Changing a minibinder against a Lactobacillaceae cell growth regulatory protein

The target is a cell growth regulatory protein from Lactobacillaceae, or possibly one domain of it: MTNYIPERQDIIWLDFDPSAGSEIEKRRPAVVISHSGYSKLTNLTLVCPITNAQNNRFKRDNYLIPVNDIGDITGFVNPLQVRTYDFKVRRAIKAAEMDDATFFKVLTFVRQIVD

The starting design is a minibinder of 94 residues: MNRDVRLAKRMLEFAVKSASESKKGEAAEHFKVALFLAKSVEFFLKYKGDLETAKKVREVIEKHKNSKLTKSSAKKIKEEFDPVLDEADKVLSQ

Predicted starting complex, target first:
Amino acid sequence: MTNYIPERQDIIWLDFDPSAGSEIEKRRPAVVISHSGYSKLTNLTLVCPITNAQNNRFKRDNYLIPVNDIGDITGFVNPLQVRTYDFKVRRAIKAAEMDDATFFKVLTFVRQIVD
Amino acid sequence: MNRDVRLAKRMLEFAVKSASESKKGEAAEHFKVALFLAKSVEFFLKYKGDLETAKKVREVIEKHKNSKLTKSSAKKIKEEFDPVLDEADKVLSQ
């Protein structure tokens, strides 16, 4: 538990508070985008939050990627909310691993932002 | 198994399946993600100091980065990538 290093494709629970402005809030699931090597070196992880579509201000642009239900985790990946967080301070806990097909869509979108 | 190796191999499988169904755009998109992940594998091999394995990964990437994916070419590409990715996995999973 205390030695967890987030890996690409992990679904984690993460504290997003404290936050500001249009940043996501509360404790929510997220999918890990970054390589574990980055996280090991920095204590940071790059994630996209998984949220309820009704609360997402980007709903109109149809960027939300539906997540297949995994236990209690439901909702949509918001790749526009991609951000780094200190996963230890934010109390990251691995909950699941996203399916390959859904993660492909997430990674494809995020690559377009930075590729 | 190293996460990037596993996912890259999976994307190659999807690319082969898509190409066999004549879904050229879908096959190309899966292959682009496979190349991205293979580049990540190469990067971390170099970071870990295994320059010889990293060069093998780079060579297979460069050989195929502009390849068109037909049913037969997708299968051949996967057959060339898989053993190199498996070698990388042995190093990166230590």

The site on the target combines a helical stretch running from D100 to R111, a charged loop and strand region that includes E7, R8, D10 and E97, and a patch formed by H35, G37 and L41. From the binder's first helix, R3, D4, R6 and R10 form salt bridges, while L7, M11 and F14 lie against target D100, F103 and F104. From its second helix, H30, V33 and F36 cover target F104, L107 and R111. Further along, binder S40 hydrogen-bonds to target R8, and binder F44 and Y47 reach the patch around target G37.

All structures and binding outcomes here are computed predictions, and none comes from an experiment. Each mutant carries one replacement in the binder and is compared with the working design, meaning the best design up to that point.

1. The predicted outcome for M11A, with the starting design as the point of comparison, is a large gain. Methionine at this first-helix position rests against target F104, and the much smaller alanine still does. Around it, binder L7 now reaches F104 while binder H30 loses its hold on that ring, and binder R6 adds a hydrogen bond to target Q9 and a salt bridge to target D100. A reasonable inference is that methionine crowds the ring, whereas alanine, which also suits a helix well, lets the neighbouring side chains settle in. M11A is carried forward.

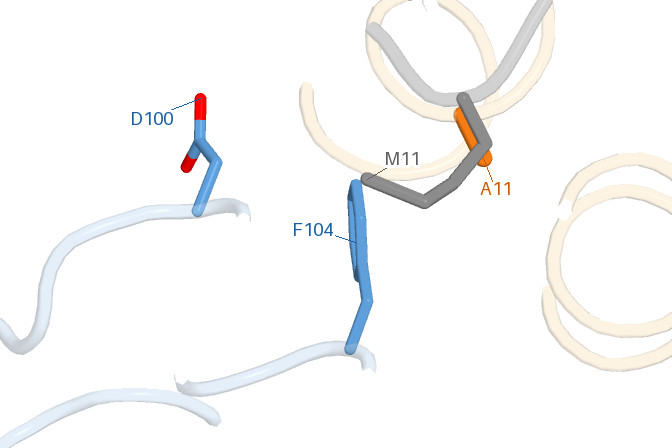
M11A beside target D100 and F104, with the old side chain in gray, the new one in orange and the target's residues in blue. In every panel, a dashed line is a polar contact in that particular model; some don't hold up in repeat predictions, and the text doesn't count them.

2. In the K32Q mutant, modelled recognition of the target is about equal to that of the working design. Lysine at this second-helix position only grazes target R111, and so does glutamine. Elsewhere, binder F44 loses contact with target G37. Removing a positive charge near an arginine can relieve repulsion, but these side chains probably meet too lightly for it to matter. K32 stays.

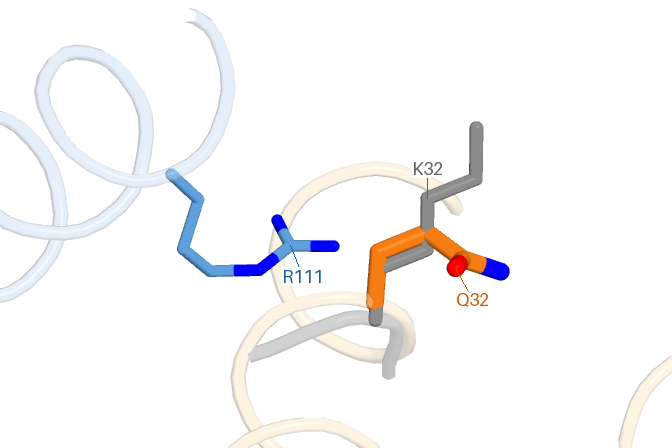
K32Q shown with target R111.

3. The prediction is that D4V weakens binding greatly. Aspartate near the start of the first helix forms a salt bridge with target R8. Valine has no charge to offer in its place, and its branched side chain is not well suited to a helix. The mutant cannot be placed reliably on the target, so its contacts are unknown, but losing the charge pair is a likely cause. D4 is retained.

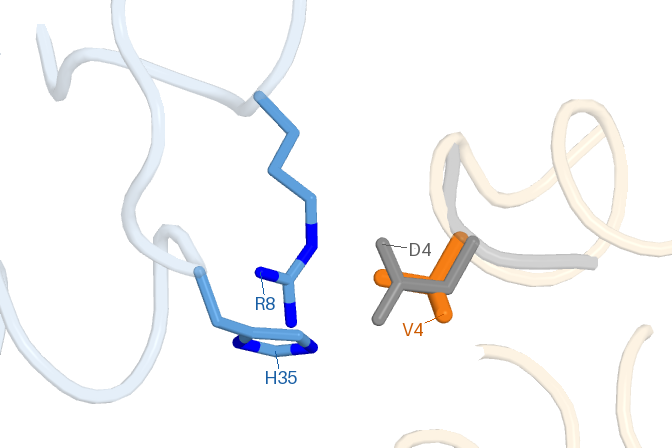
D4V, with the mutant laid onto the earlier design's pose, near target R8 and H35.

4. After H30L, binding to the target is predicted to improve. In the working design, this second-helix histidine only brushes target F104, whereas leucine sits properly against it. A nonpolar side chain is a natural partner for a phenyl ring, and it avoids the cost of burying histidine's polar nitrogens, which may explain the gain. H30L joins M11A in the working design.

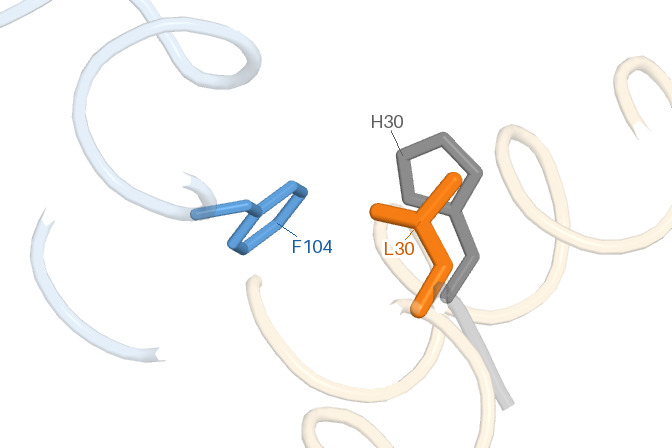
H30L next to target F104.

5. The binder bearing F36I is expected to engage the target less tightly than the working design does. Phenylalanine on the second helix currently touches both R8 and R111 of the target. Isoleucine keeps only R111, and binder K32 now lies close to the like charge of that arginine. The broad aromatic ring seems to span a gap that a shorter, branched side chain cannot, even though both are hydrophobic. F36 stays.

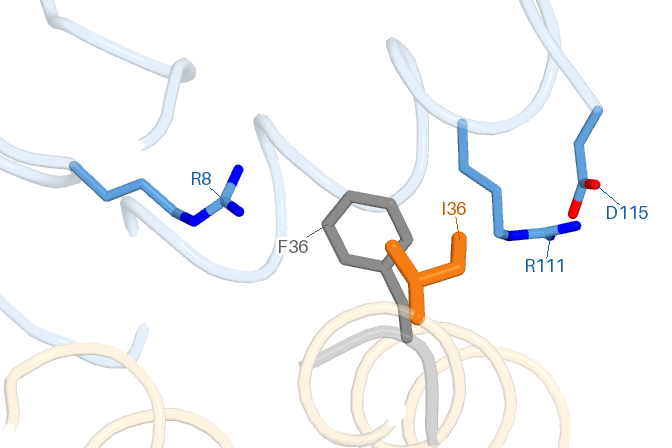
F36I among target R8, R111 and D115.

6. For E29Q, the computed outcome against the working design is a wash. Glutamate on the second helix forms a salt bridge with target R111, while neutral glutamine makes only glancing contact with target T108, R111 and Q112. This bridge apparently contributes little, perhaps because water competes well for both charges. A salt bridge in a model therefore need not be an important one. The working design keeps E29.

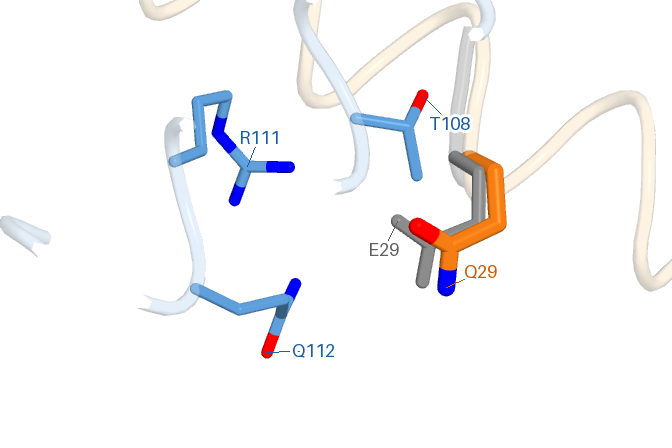
E29Q with target T108, R111 and Q112.

7. In the L37Y mutant, predicted recognition of the target is far poorer than in the working design. Leucine on the second helix lies against target L107, a match of two aliphatic side chains. With tyrosine, no dependable arrangement of the complex emerges, so there are no new contacts to inspect. Its larger, rigid ring may not fit, and its hydroxyl may lack a partner. L37 is retained.

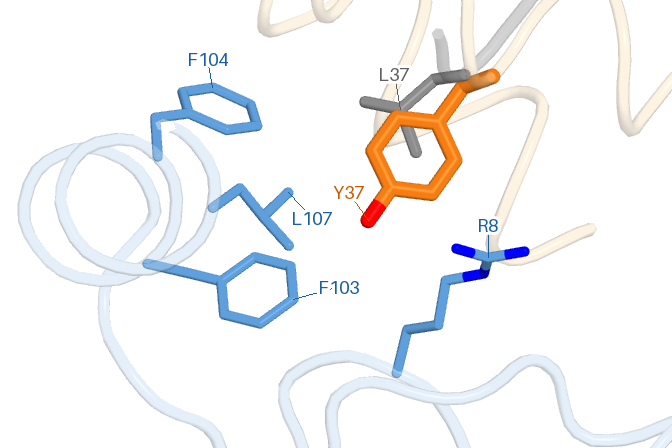
L37Y shown with target R8, F103, F104 and L107.

8. The expectation is that V33N strengthens binding. Valine on the second helix offers only a nonpolar contact with target F104. Asparagine hydrogen-bonds to the backbone of F104 and to target T108 and R111, and it also rests against target L107. Binder L7 gains contact with target R8 and binder F36 with L107, though binder R6 loses its salt bridge to target D100. An amide can both donate and accept hydrogen bonds, which probably suits the polar groups bordering this hydrophobic surface. V33N is carried forward with M11A and H30L.

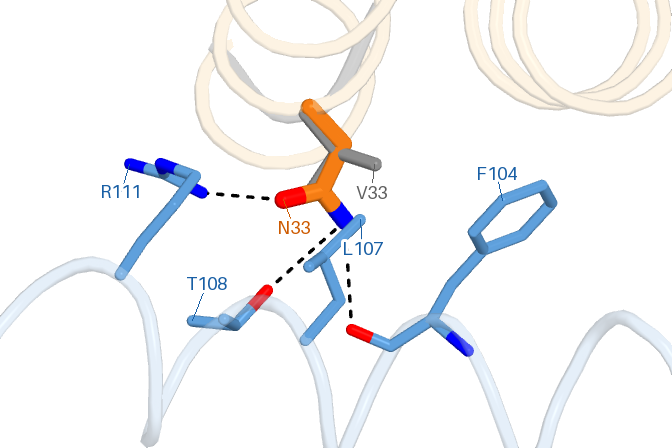
V33N beside target F104, L107, T108 and R111.

9. After A15M, computed binding is essentially unchanged. Neither alanine nor methionine at this first-helix position makes a lasting contact with the target. The added hydrophobic bulk presumably has nothing across the interface to meet, and A15 stays.

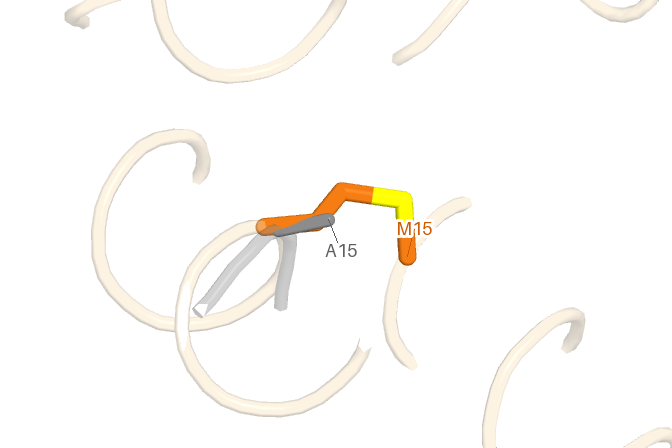
A15M, with no target residue near enough to be drawn.

10. The binder bearing F44H is predicted to hold the target about as tightly as the working design does. Phenylalanine on the second helix touches target H35 and G37, and histidine keeps only H35. Binder F43 also comes against H35, binder R6 trades its salt bridge with target E97 for one with D100, and binder R3 loses its packing against target R8. These shifts may offset one another, leaving the smaller, more polar ring tolerated. F44 stays.

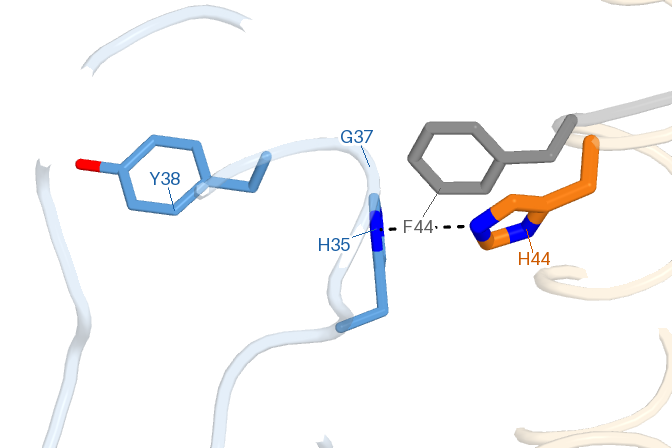
F44H near target H35, G37 and Y38.

11. Set against the working design, the modelled outcome for S40A is a loss. The serine hydroxyl on the second helix hydrogen-bonds to target R8. Alanine lacks that hydroxyl and scarcely reaches the arginine. Since no other contact changes, and alanine generally favors a helix, the missing hydrogen bond is the most likely explanation. S40 is retained.

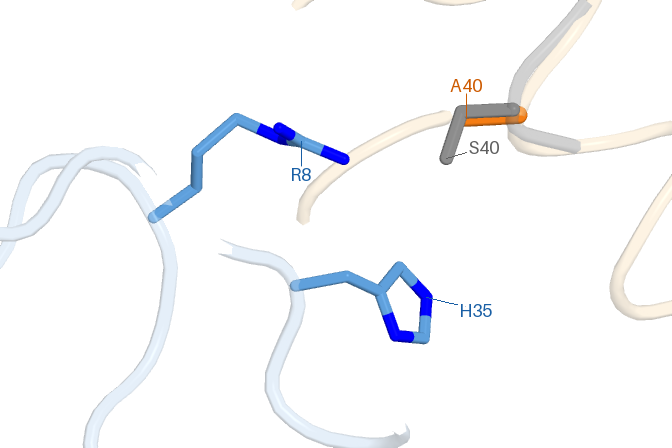
S40A with target R8 and H35.

12. In the Y47Q mutant, predicted recognition of the target is on a par with that of the working design. Tyrosine, far along the second helix, leans on target L41, while glutamine finds no consistent partner. Binder F44 also loses target G37, and binder R6 regains its salt bridge to target D100. Either the L41 contact is worth little or the regained bridge makes up for it. Y47 stays.

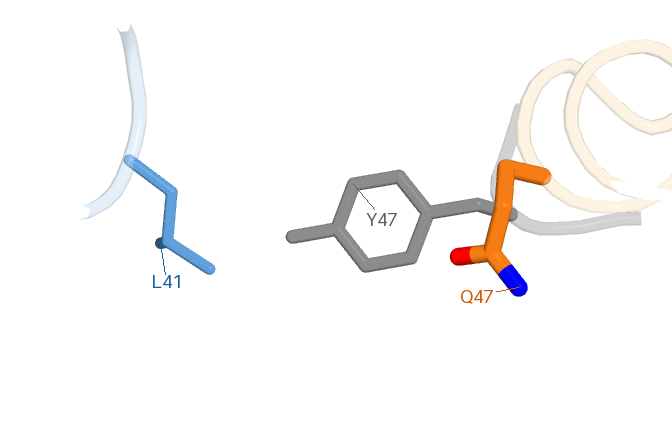
Y47Q beside target L41.

13. The prediction is that F14M leaves binding about where it is. Phenylalanine on the first helix covers target D100, A101 and F104, and methionine keeps A101 and F104. A flexible nonpolar chain seems able to do the ring's job here, so aromatic character is probably not required. With no clear advantage to the replacement, F14 remains.

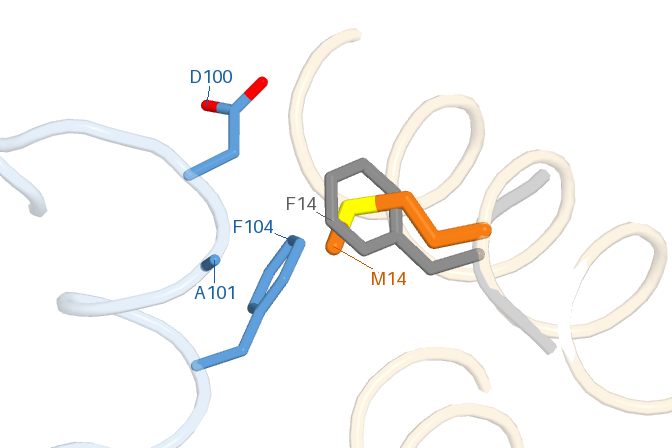
F14M shown with target D100, A101 and F104.

14. After N33D, binding is predicted to weaken. Aspartate has nearly the shape of asparagine, and at this second-helix position it still touches target L107 and hydrogen-bonds to target T108. It also lies against T108 and forms a salt bridge with target R111, but the hydrogen bond to the backbone of target F104 disappears. Elsewhere, binder E29 gains contacts with target T108 and Q112, binder R6 pairs with target D100, and binder R10 loses its packing against D100. The likely lesson is that the position benefits from a hydrogen-bond donor, which both aspartate and the original valine lack in their side chains. Partly burying a charge may add to the cost. N33 is retained.

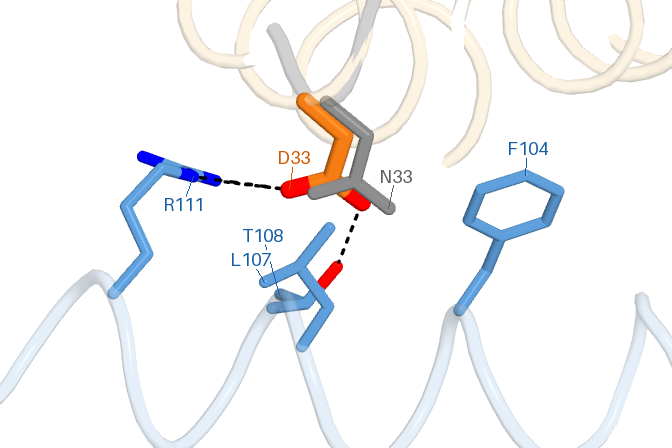
N33D among target F104, L107, T108 and R111.

15. The binder bearing F44M is expected to engage the target about as tightly as the working design does. Like histidine at this second-helix position, methionine keeps target H35 and gives up target G37, while binder F43 gains contact with H35. Such different side chains faring alike suggests a permissive position. F44 again stays.

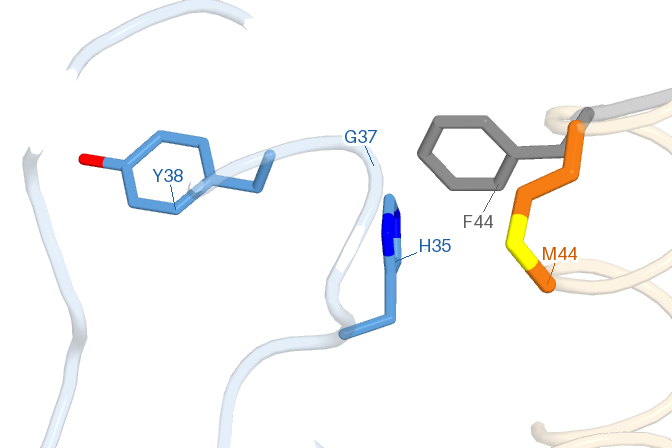
F44M near target H35, G37 and Y38.

16. For L37F, the computed outcome relative to the working design is a loss. Leucine on the second helix now touches target R8 and L107. Phenylalanine keeps both and adds target F104, and binder D4 and F36 come to rest against R8. Further along the helix, however, binder F44 loses target G37 and binder Y47 loses target L41. Taken with L37Y, this suggests that an aromatic ring is too bulky here and disturbs how the helix sits, despite its new local contacts. L37 is retained.

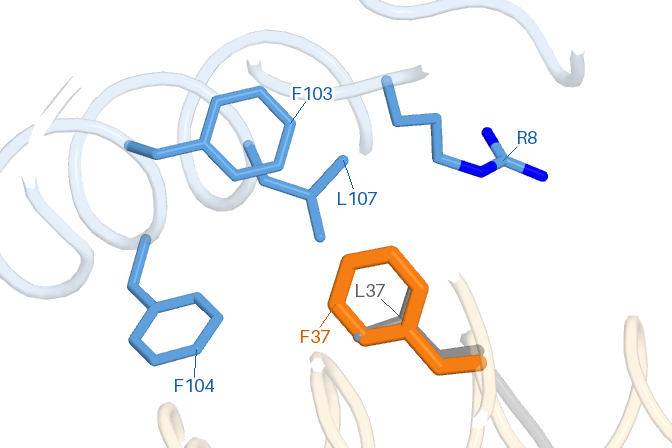
L37F with target R8, F103, F104 and L107.

The best design overall carries M11A, H30L and V33N. It is predicted to bind far better than the starting design, and its interface is modelled with confidence.

Its sequence is: MNRDVRLAKRALEFAVKSASESKKGEAAELFKNALFLAKSVEFFLKYKGDLETAKKVREVIEKHKNSKLTKSSAKKIKEEFDPVLDEADKVLSQ

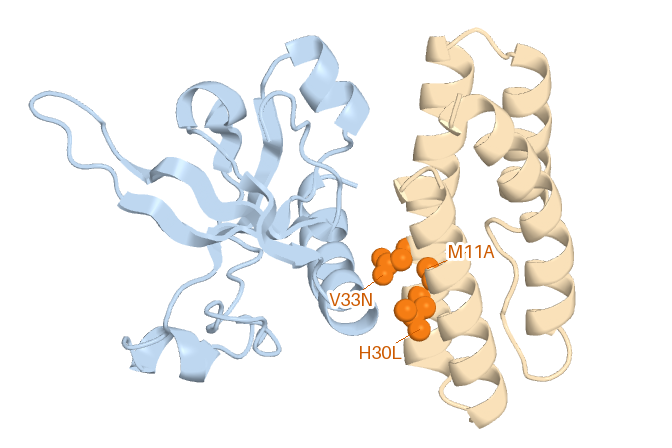
The whole final complex, with the target in pale blue, the binder in pale orange and the side chains that differ from the start as orange spheres.

The predictions favor a binder that surrounds target F104 with nonpolar side chains of suitable size: a small alanine at position 11, leucine at 30, and phenylalanine or methionine at 14. Beside these, they favor a neutral amide at binder position 33, able to bond with the backbone of target F104 and with target T108 and R111. Asparagine does better there than either valine or aspartate. Against target L107 and the nearby arginines, the preference is for phenylalanine at binder position 36 and leucine at 37.

Target R8 appears to be another anchor, served by the negative charge of binder D4 and the hydroxyl of binder S40. Binder R3, R6 and R10 pair with the target's acidic E7, D10, E97 and D100, and binder L7 meets target F103 and F104, although no mutant tests these positions directly. Binder positions 15, 29, 32, 44 and 47 accept the replacements tried with little predicted effect. What the predictions advise against is methionine's bulk at 11, an aromatic ring at 37, isoleucine in place of the ring at 36, a negative charge at 33, and removal of either the salt bridge or the serine hydrogen bond to target R8.